Scientist: How does a small protein grip a site where an exposed strand offers backbone hydrogen bonds amid greasy and charged side chains? The target is a bacterial thioesterase domain-containing protein, and the binder is a 67-residue minibinder.

The target sequence is MTFSELPLLATAAELQHLVSHEAAFTRAYGFVVVRAAPGLCELEVPHLPHFERPGGIASGQVLMNAADVAMWLAIKTVRGLDDPSVTGHMQTQFLRSVRCEAFRCEARLISLARRTAYGEARCLDLRGGLLAHHTLTFVMPAPIES

The starting binder is NDDDIEAARAAFMDEAFEILDRAMESDDDETVTLTRDFRDDDDSVHFSATMVKDENGLSVTMDMVFQ

Structure prediction before any mutation:
Amino acid sequence: MTFSELPLLATAAELQHLVSHEAAFTRAYGFVVVRAAPGLCELEVPHLPHFERPGGIASGQVLMNAADVAMWLAIKTVRGLDDPSVTGHMQTQFLRSVRCEAFRCEARLISLARRTAYGEARCLDLRGGLLAHHTLTFVMPAPIES
Amino acid sequence: NDDDIEAARAAFMDEAFEILDRAMESDDDETVTLTRDFRDDDDSVHFSATMVKDENGLSVTMDMVFQ
Repeated sequence: MTFSELPLLATAAELQHLVSHEAAFTRAYGFVVVRAAPGLCELEVPHLPHFERPGGIASGQVLMNAADVAMWLAIKTVRGLDDPSVTGHMQTQFLRSVRCEAFRCEARLISLARRTAYGEARCLDLRGGLLAHHTLTFVMPAPIES
Repeated sequence: NDDDIEAARAAFMDEAFEILDRAMESDDDETVTLTRDFRDDDDSVHFSATMVKDENGLSVTMDMVFQ
């Protein structure tokens, strides 16, 4: 199954509303949803001087949080806004710093099972250079029934 | 409940990111592991983060295990 053939269950505008109003933690980063497609979400992460390291370098925290949120939103494009999945695992490899500018983070699903979702995200500078690569697994926090 | 789990996650992430920031400034090889547990009446979650800085670069692995 390719995700591009699935219906889009959450639009970029709906995802933007969620990130801006529903999740207090993510509001501080100013994430902008620039694209959504089935199993895909791309964020723009603004230049935020008060969250940056000396010299205007975006912190690893910002890159990792962007990847986590982008994947969280990408899952909703194929499961709907009410999807309750949460991060179970993230691996990040830092490759290059970004200084005094915005960057993009693109998350895409690779595998979708009933209780898990697996995907990857890329943090890219505005010229398409790879800043960090992430793999993520999201899980459904369902109670055990007896 | 969901609010309590999210607060625990946020606190763990803040602590882990502080360690990450120090490692990004250092030239030394380093491996650091942070673990925390959260439990209430309904939920049990184990948080872990492992940061590796070596000749291959800097990587971070984070896990949240629901029990």

Colleague: The structures and every effect on binding come from computation, not experiment. In the model, the binder's third strand pairs with that target strand, with its first helix alongside. Residues are the binder's unless we call them the target's.

Scientist: In the third strand, Met62 touches target Met64 and pairs backbones with target Met90. Is Met62Leu predicted to mature affinity?

Colleague: No, predicted affinity stays flat, so methionine remains. Leucine makes the same contacts, probably because it is similarly greasy.

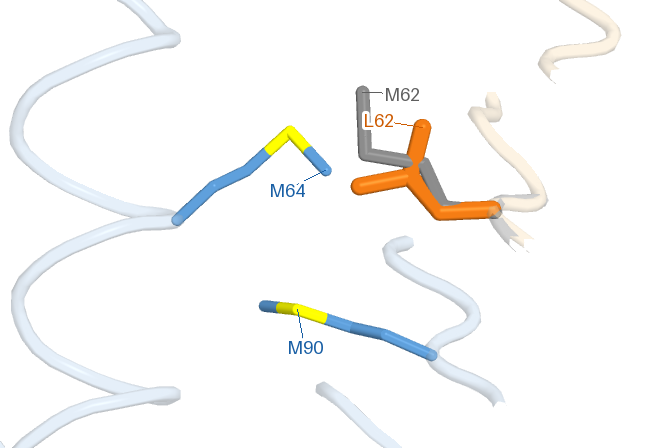
Met62Leu by target Met64 and Met90, with the old side chain gray, the new one orange and target residues blue. The close-ups each come from a single predicted structure, whose polar contacts are dashed; the text counts only contacts that most of the models share.

Scientist: On the helix, Glu25 forms a salt bridge with target Arg53. Does Glu25Asp make the modelled binder stickier?

Colleague: No, it is modelled as about equally sticky. The shorter acid still reaches the arginine.

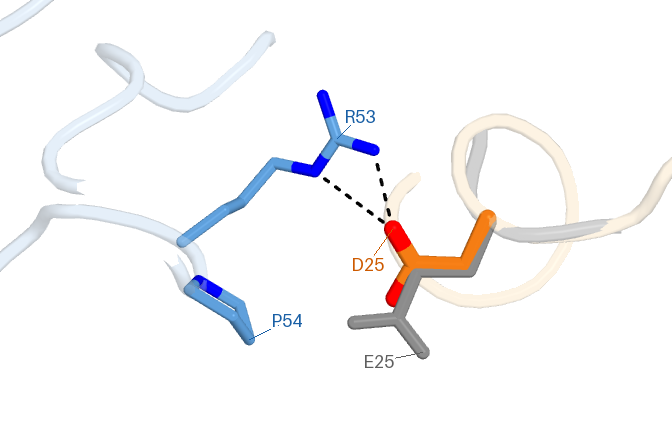
Glu25Asp by target Arg53 and Pro54.

Scientist: Ser59, in the third strand, rests against target Gln93. Is Ser59Tyr expected to bind worse than the best design so far?

Colleague: Yes, the prediction is worse. Tyrosine instead touches and hydrogen-bonds to target Gln91, so a small residue may simply fit better here.

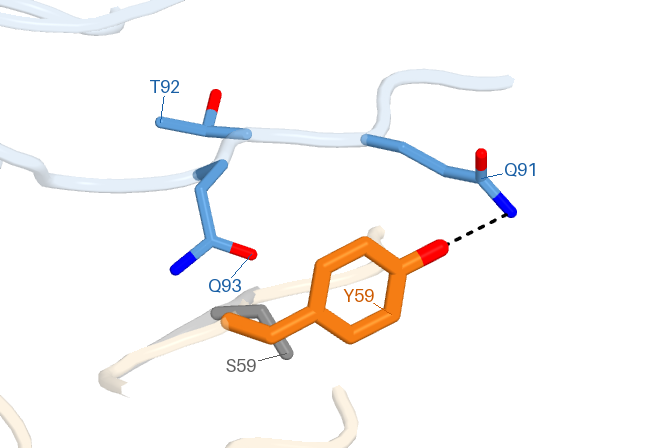
Ser59Tyr by target Gln91, Thr92 and Gln93.

Scientist: Loop residue Asp43 has no steady partner, while the binder's Met64 touches target Thr87 and pairs backbones with target Gly88. Would Asp43Tyr with Met64Ile mature predicted affinity?

Colleague: Yes, predicted affinity improves, and both swaps carry forward. Ile64 keeps those strand contacts, Tyr43 lies against target Ala142 and Pro143, and Asp42 and Ser44 engage target Ile144. The ring may anchor the loop on this nonpolar stretch, though neither swap is tested alone.

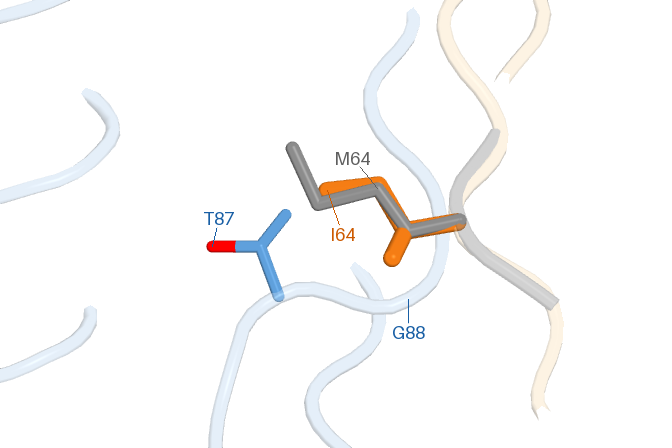
Met64Ile by target Thr87 and Gly88.

Scientist: In the third strand, Val60 touches target Met64 and pairs with target Thr92, and Asp63 hydrogen-bonds to target His89. Are Val60Tyr and Asp63Leu together computed to be stickier?

Colleague: No, far less sticky in the model. Tyr60 keeps valine's contacts, but Leu63 meets the histidine without a hydrogen bond. That loss, or crowding by tyrosine, could be responsible.

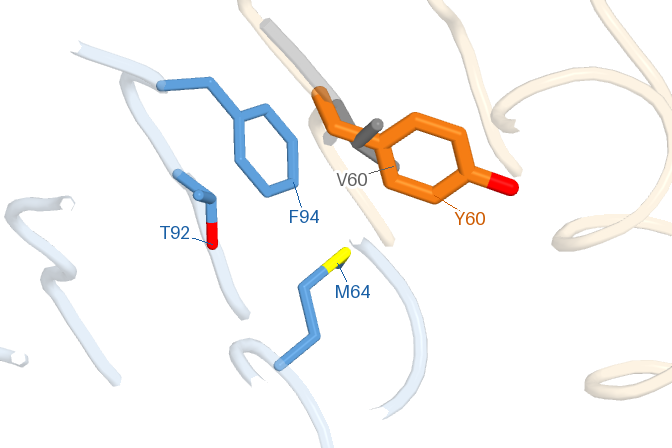
Val60Tyr by target Met64, Thr92 and Phe94.

Scientist: Arg39, in the first strand, leans on target Ile144, and Ile64 on target Thr87. Is predicted binding worse with Arg39Phe and Ile64Asn?

Colleague: Yes, it is predicted to be worse. Phe39 finds no lasting partner, and Asn64 trades packing for a hydrogen bond to the backbone of target Thr87. Lost packing at either position may matter.

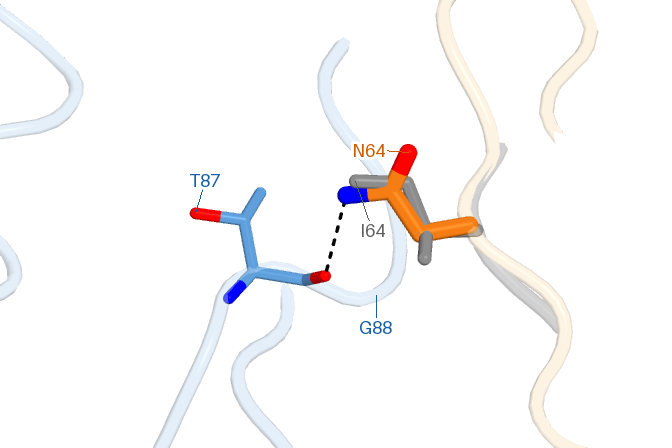
Ile64Asn by target Thr87 and Gly88.

Scientist: Helix residue Leu20 touches target Gly60 and Phe94, while Met62 now only pairs backbones with target Met90. Would Leu20Gln with Met62Phe count as affinity-maturing in the model?

Colleague: No, computed affinity is level. Gln20 loses its contacts and Phe62 keeps the pairing. Val60 now reaches target Phe94, perhaps compensating.

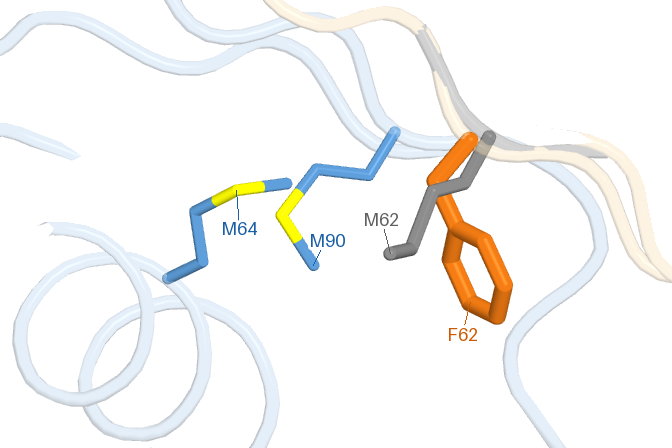
Met62Phe by target Met64 and Met90.

Scientist: Loop residue Asp41 grazes target Ile144, and Phe66, late in the third strand, nestles among target Val86, Val139, Pro141 and Ala142. Should Asp41Ile with Phe66Lys be stickier in the model?

Colleague: No, it is predicted to be less sticky. Neither new residue holds a contact, and Asp42 and Tyr43 lose contacts too. Lysine's charge probably suits that greasy patch poorly, though the loop swap may contribute.

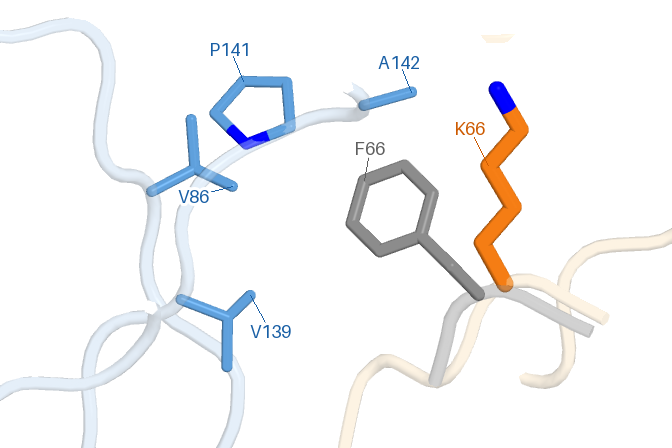
Phe66Lys by target Val86, Val139, Pro141 and Ala142.

Scientist: Asp28 sits in a loop without a steady partner, and Ile64 touches target Thr87. Is Asp28Glu with Ile64Val computed to bind worse?

Colleague: No, the predictions are comparable. Glu28 stays unengaged, and valine loses the packing but keeps the backbone pairing, so a smaller branched residue seems tolerable.

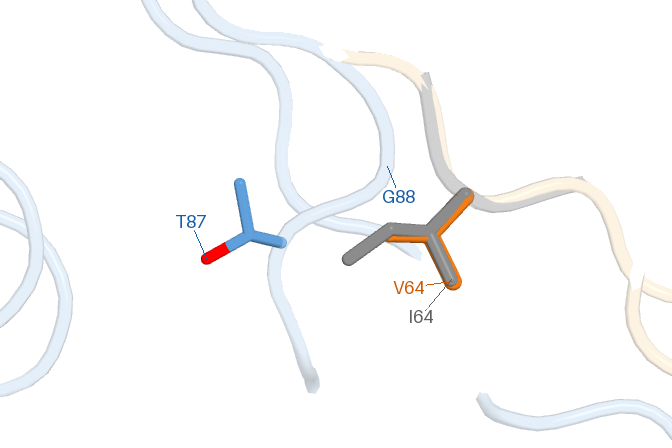
Ile64Val by target Thr87 and Gly88.

Scientist: Ser59 touches target Gln93, and Asp63 bonds to target His89. Would Ser59Phe with Asp63Tyr mature modelled affinity?

Colleague: No, modelled affinity erodes sharply. Phe59 spreads over target Gln91, Thr92 and Gln93, while Tyr63 meets the histidine without the hydrogen bond. Added bulk apparently cannot replace small polar residues here.

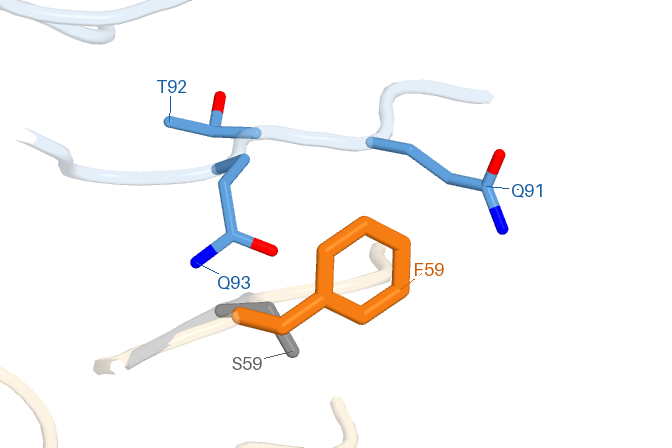
Ser59Phe by target Gln91, Thr92 and Gln93.

Scientist: In the best design so far, Met62 has only its backbone bond to target Met90. Is Met62Leu predicted to make this version stickier?

Colleague: Yes, it is computed to be stickier, and it is kept. Leucine adds packing against target Met90. The same swap is neutral in the starting design, so its value seems to depend on the swaps adopted since.

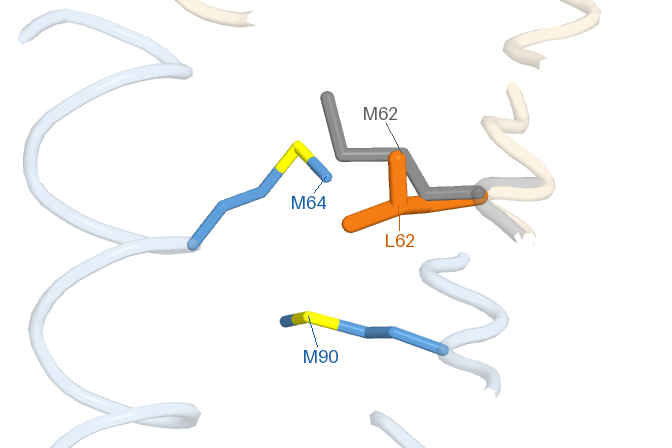
Met62Leu by target Met64 and Met90.

Scientist: Helix residue Asp3 has no regular partner, and Val60 touches target Met64. Is Asp3Glu with Val60Ala expected to bind worse?

Colleague: No, expected binding is similar. Glu3 stays free, and alanine retains both the packing and the pairing with target Thr92, suggesting that little bulk is needed.

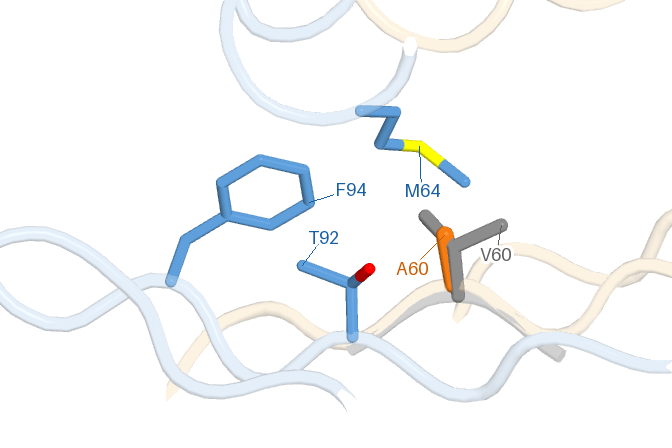
Val60Ala by target Met64, Thr92 and Phe94.

Scientist: Loop residue Asp40 only brushes target Ile144. Would Asp40Tyr raise predicted affinity?

Colleague: No, predicted affinity erodes. Tyrosine makes no stable contact, and Arg39 and Asp42 lose their hold on target Ile144. The aspartate may help shape the loop.

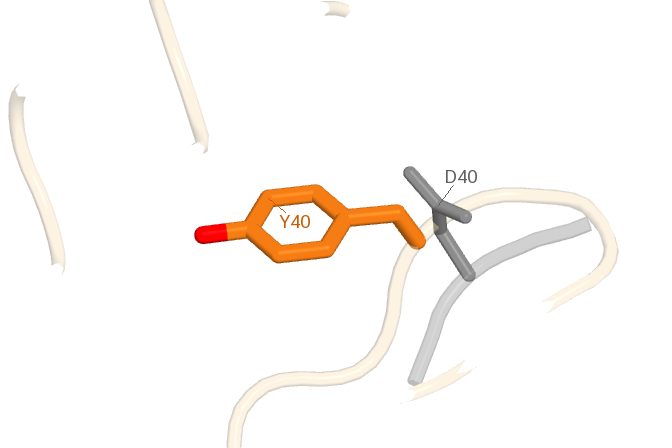
Asp40Tyr, with no target residue near enough to draw.

Scientist: Asp63 bonds to target His89, and Ile64 rests on target Thr87. Do Asp63Val and Ile64Lys make the modelled binder stickier?

Colleague: No, it is modelled as far less sticky. Backbone pairing with target Gly88 survives, but that hydrogen bond and packing both go, along with some loop contacts. Either swap could be at fault.

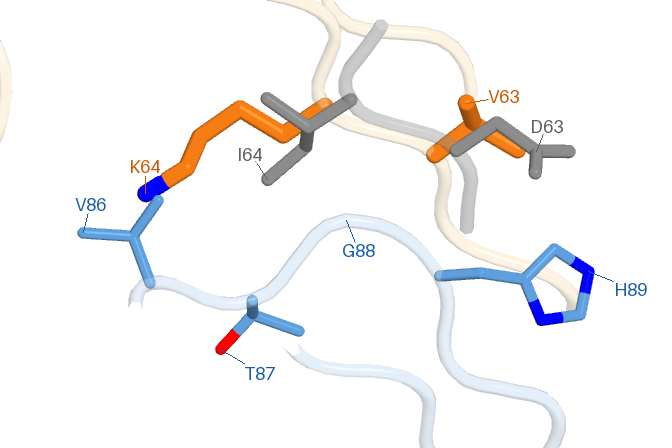
Ile64Lys and Asp63Val by target Val86, Thr87, Gly88 and His89.

Scientist: Val60 lies against target Met64. Is Val60Ser predicted to bind worse than the best design so far?

Colleague: No, they are comparable in the model. Serine gives up that packing but still pairs with target Thr92, and a new backbone hydrogen bond involving target Gln91 may offset the loss.

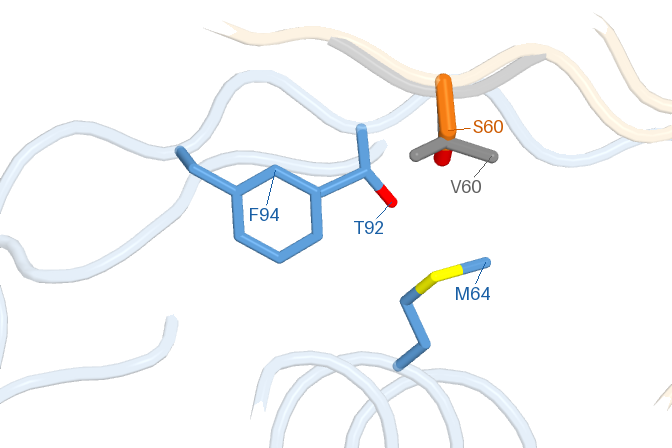
Val60Ser by target Met64, Thr92 and Phe94.

Scientist: Neither Asn1, at the chain's tip, nor Ala23, in the helix, steadily touches the target. Would Asn1Gly with Ala23Met mature computed affinity?

Colleague: Yes, computed affinity improves, and both are kept. Neither new residue has a steady contact either, so the contacts don't explain the gain.

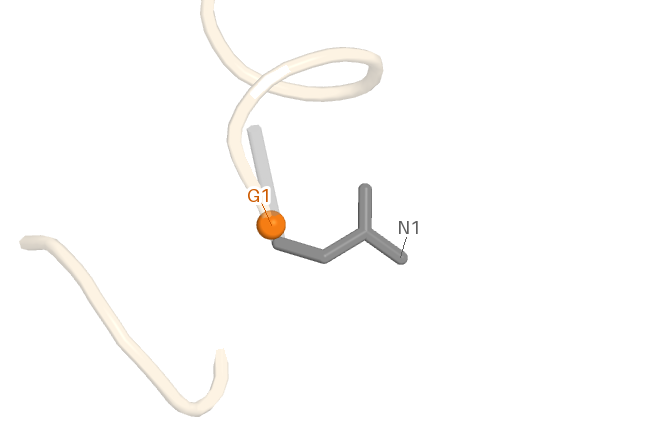
Asn1Gly, with no target residue near enough to draw.

Scientist: Asp2 starts the helix without a partner, and Val60 touches target Met64. Is Asp2Met with Val60Ala expected to be stickier?

Colleague: No, about equally sticky by prediction. Met2 reaches target Pro141 and Ala60 keeps valine's contacts, but Thr61 loses a hydrogen bond to target Gln91. These changes may cancel.

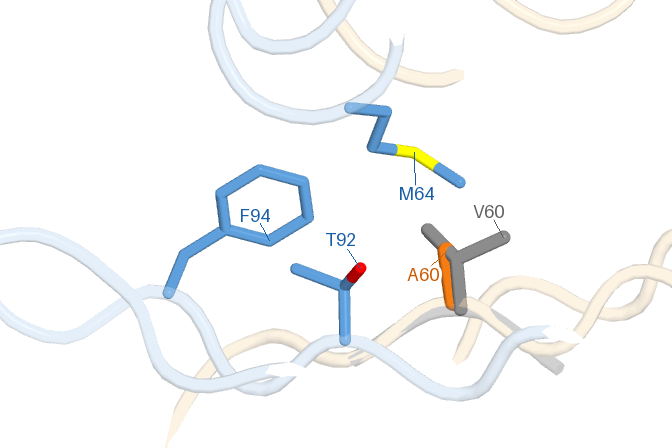
Val60Ala by target Met64, Thr92 and Phe94.

Scientist: Asp63 bonds to target His89, and Phe66 covers the patch around target Val86 and Val139. Is modelled binding worse with Asp63Thr and Phe66Ile?

Colleague: Yes, it is modelled as worse. Thr63 merely skims target Gly88 and His89, and Ile66 hardly reaches target Val86. Being polar at one position and greasy at the other may not suffice without the reach.

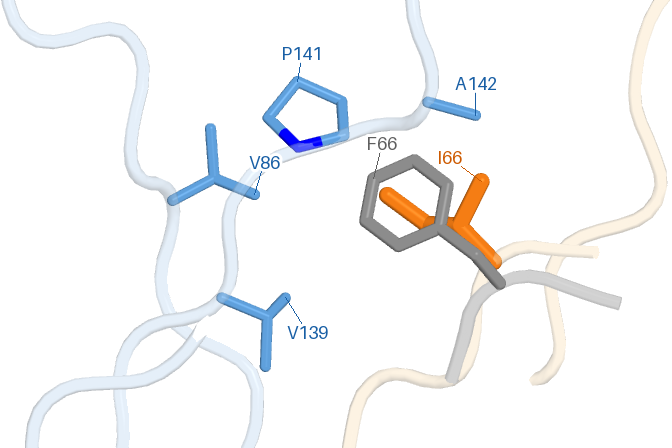
Phe66Ile by target Val86, Val139, Pro141 and Ala142.

Scientist: Glu25 forms its salt bridge with target Arg53, and Ser44, in the second strand, touches target Ile144. Would Glu25Ala with Ser44Gly mature predicted affinity?

Colleague: No, predicted affinity holds steady, and neither is kept. Ala25 disengages and Gly44 makes only glancing contact, but Asp21 takes over the salt bridge, which may cushion the loss.

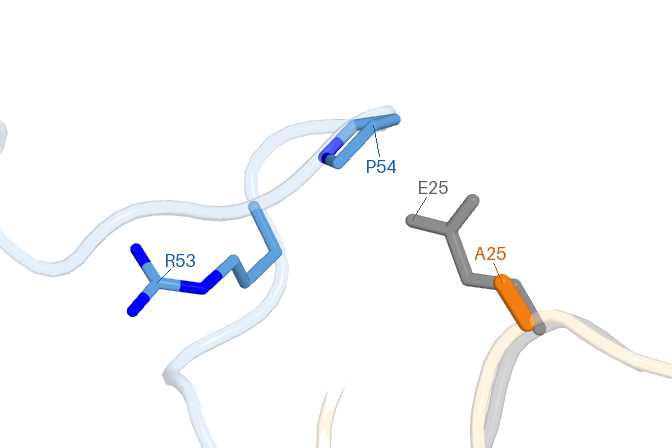
Glu25Ala by target Arg53 and Pro54.

Scientist: Which design comes out best overall?

Colleague: The one carrying Asn1Gly, Ala23Met, Asp43Tyr, Met62Leu and Met64Ile. It is predicted to bind far better than the start, with a confidently modelled interface.

Its sequence is GDDDIEAARAAFMDEAFEILDRMMESDDDETVTLTRDFRDDDYSVHFSATMVKDENGLSVTLDIVFQ

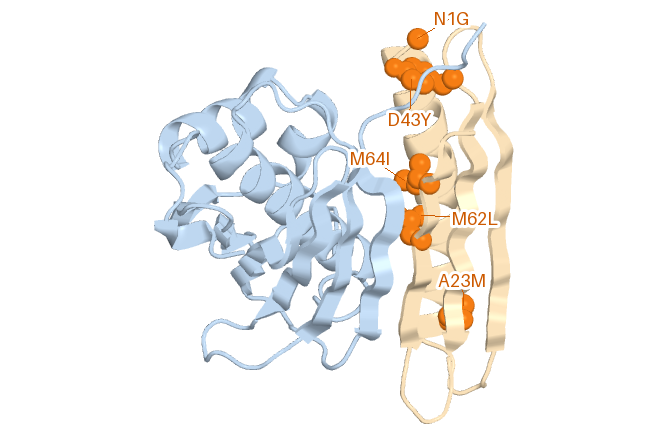
The final complex, with the target pale blue, the binder pale orange and side chains that differ from the start as orange spheres.

Scientist: So what does this target want from a binder?

Colleague: The predictions favor a strand whose residues 58, 60, 62 and 64 pair backbones with target Phe94, Thr92, Met90 and Gly88. Along it they favor a small Ser59, leucine at 62 in the improved background, Asp63 facing target His89, isoleucine or valine at 64, and aromatic Phe66 on the greasy patch. Position 60 accepts valine, alanine or serine.

Beside the strand, they favor a loop that lays Tyr43 on target Ala142 and Pro143 and holds target Ile144. The helix supplies nonpolar packing from Phe17, Leu20 and Met24, plus salt bridges from Arg9 to target Asp68 and from Glu25 to target Arg53, although Leu20 and Glu25 appear replaceable.

The predictions argue against aromatic rings at 40 or 59, asparagine or lysine at 64, and giving up Asp63 or Phe66. The evidence against those changes at 63, 64 and 66 comes from paired swaps, so each one's share remains uncertain.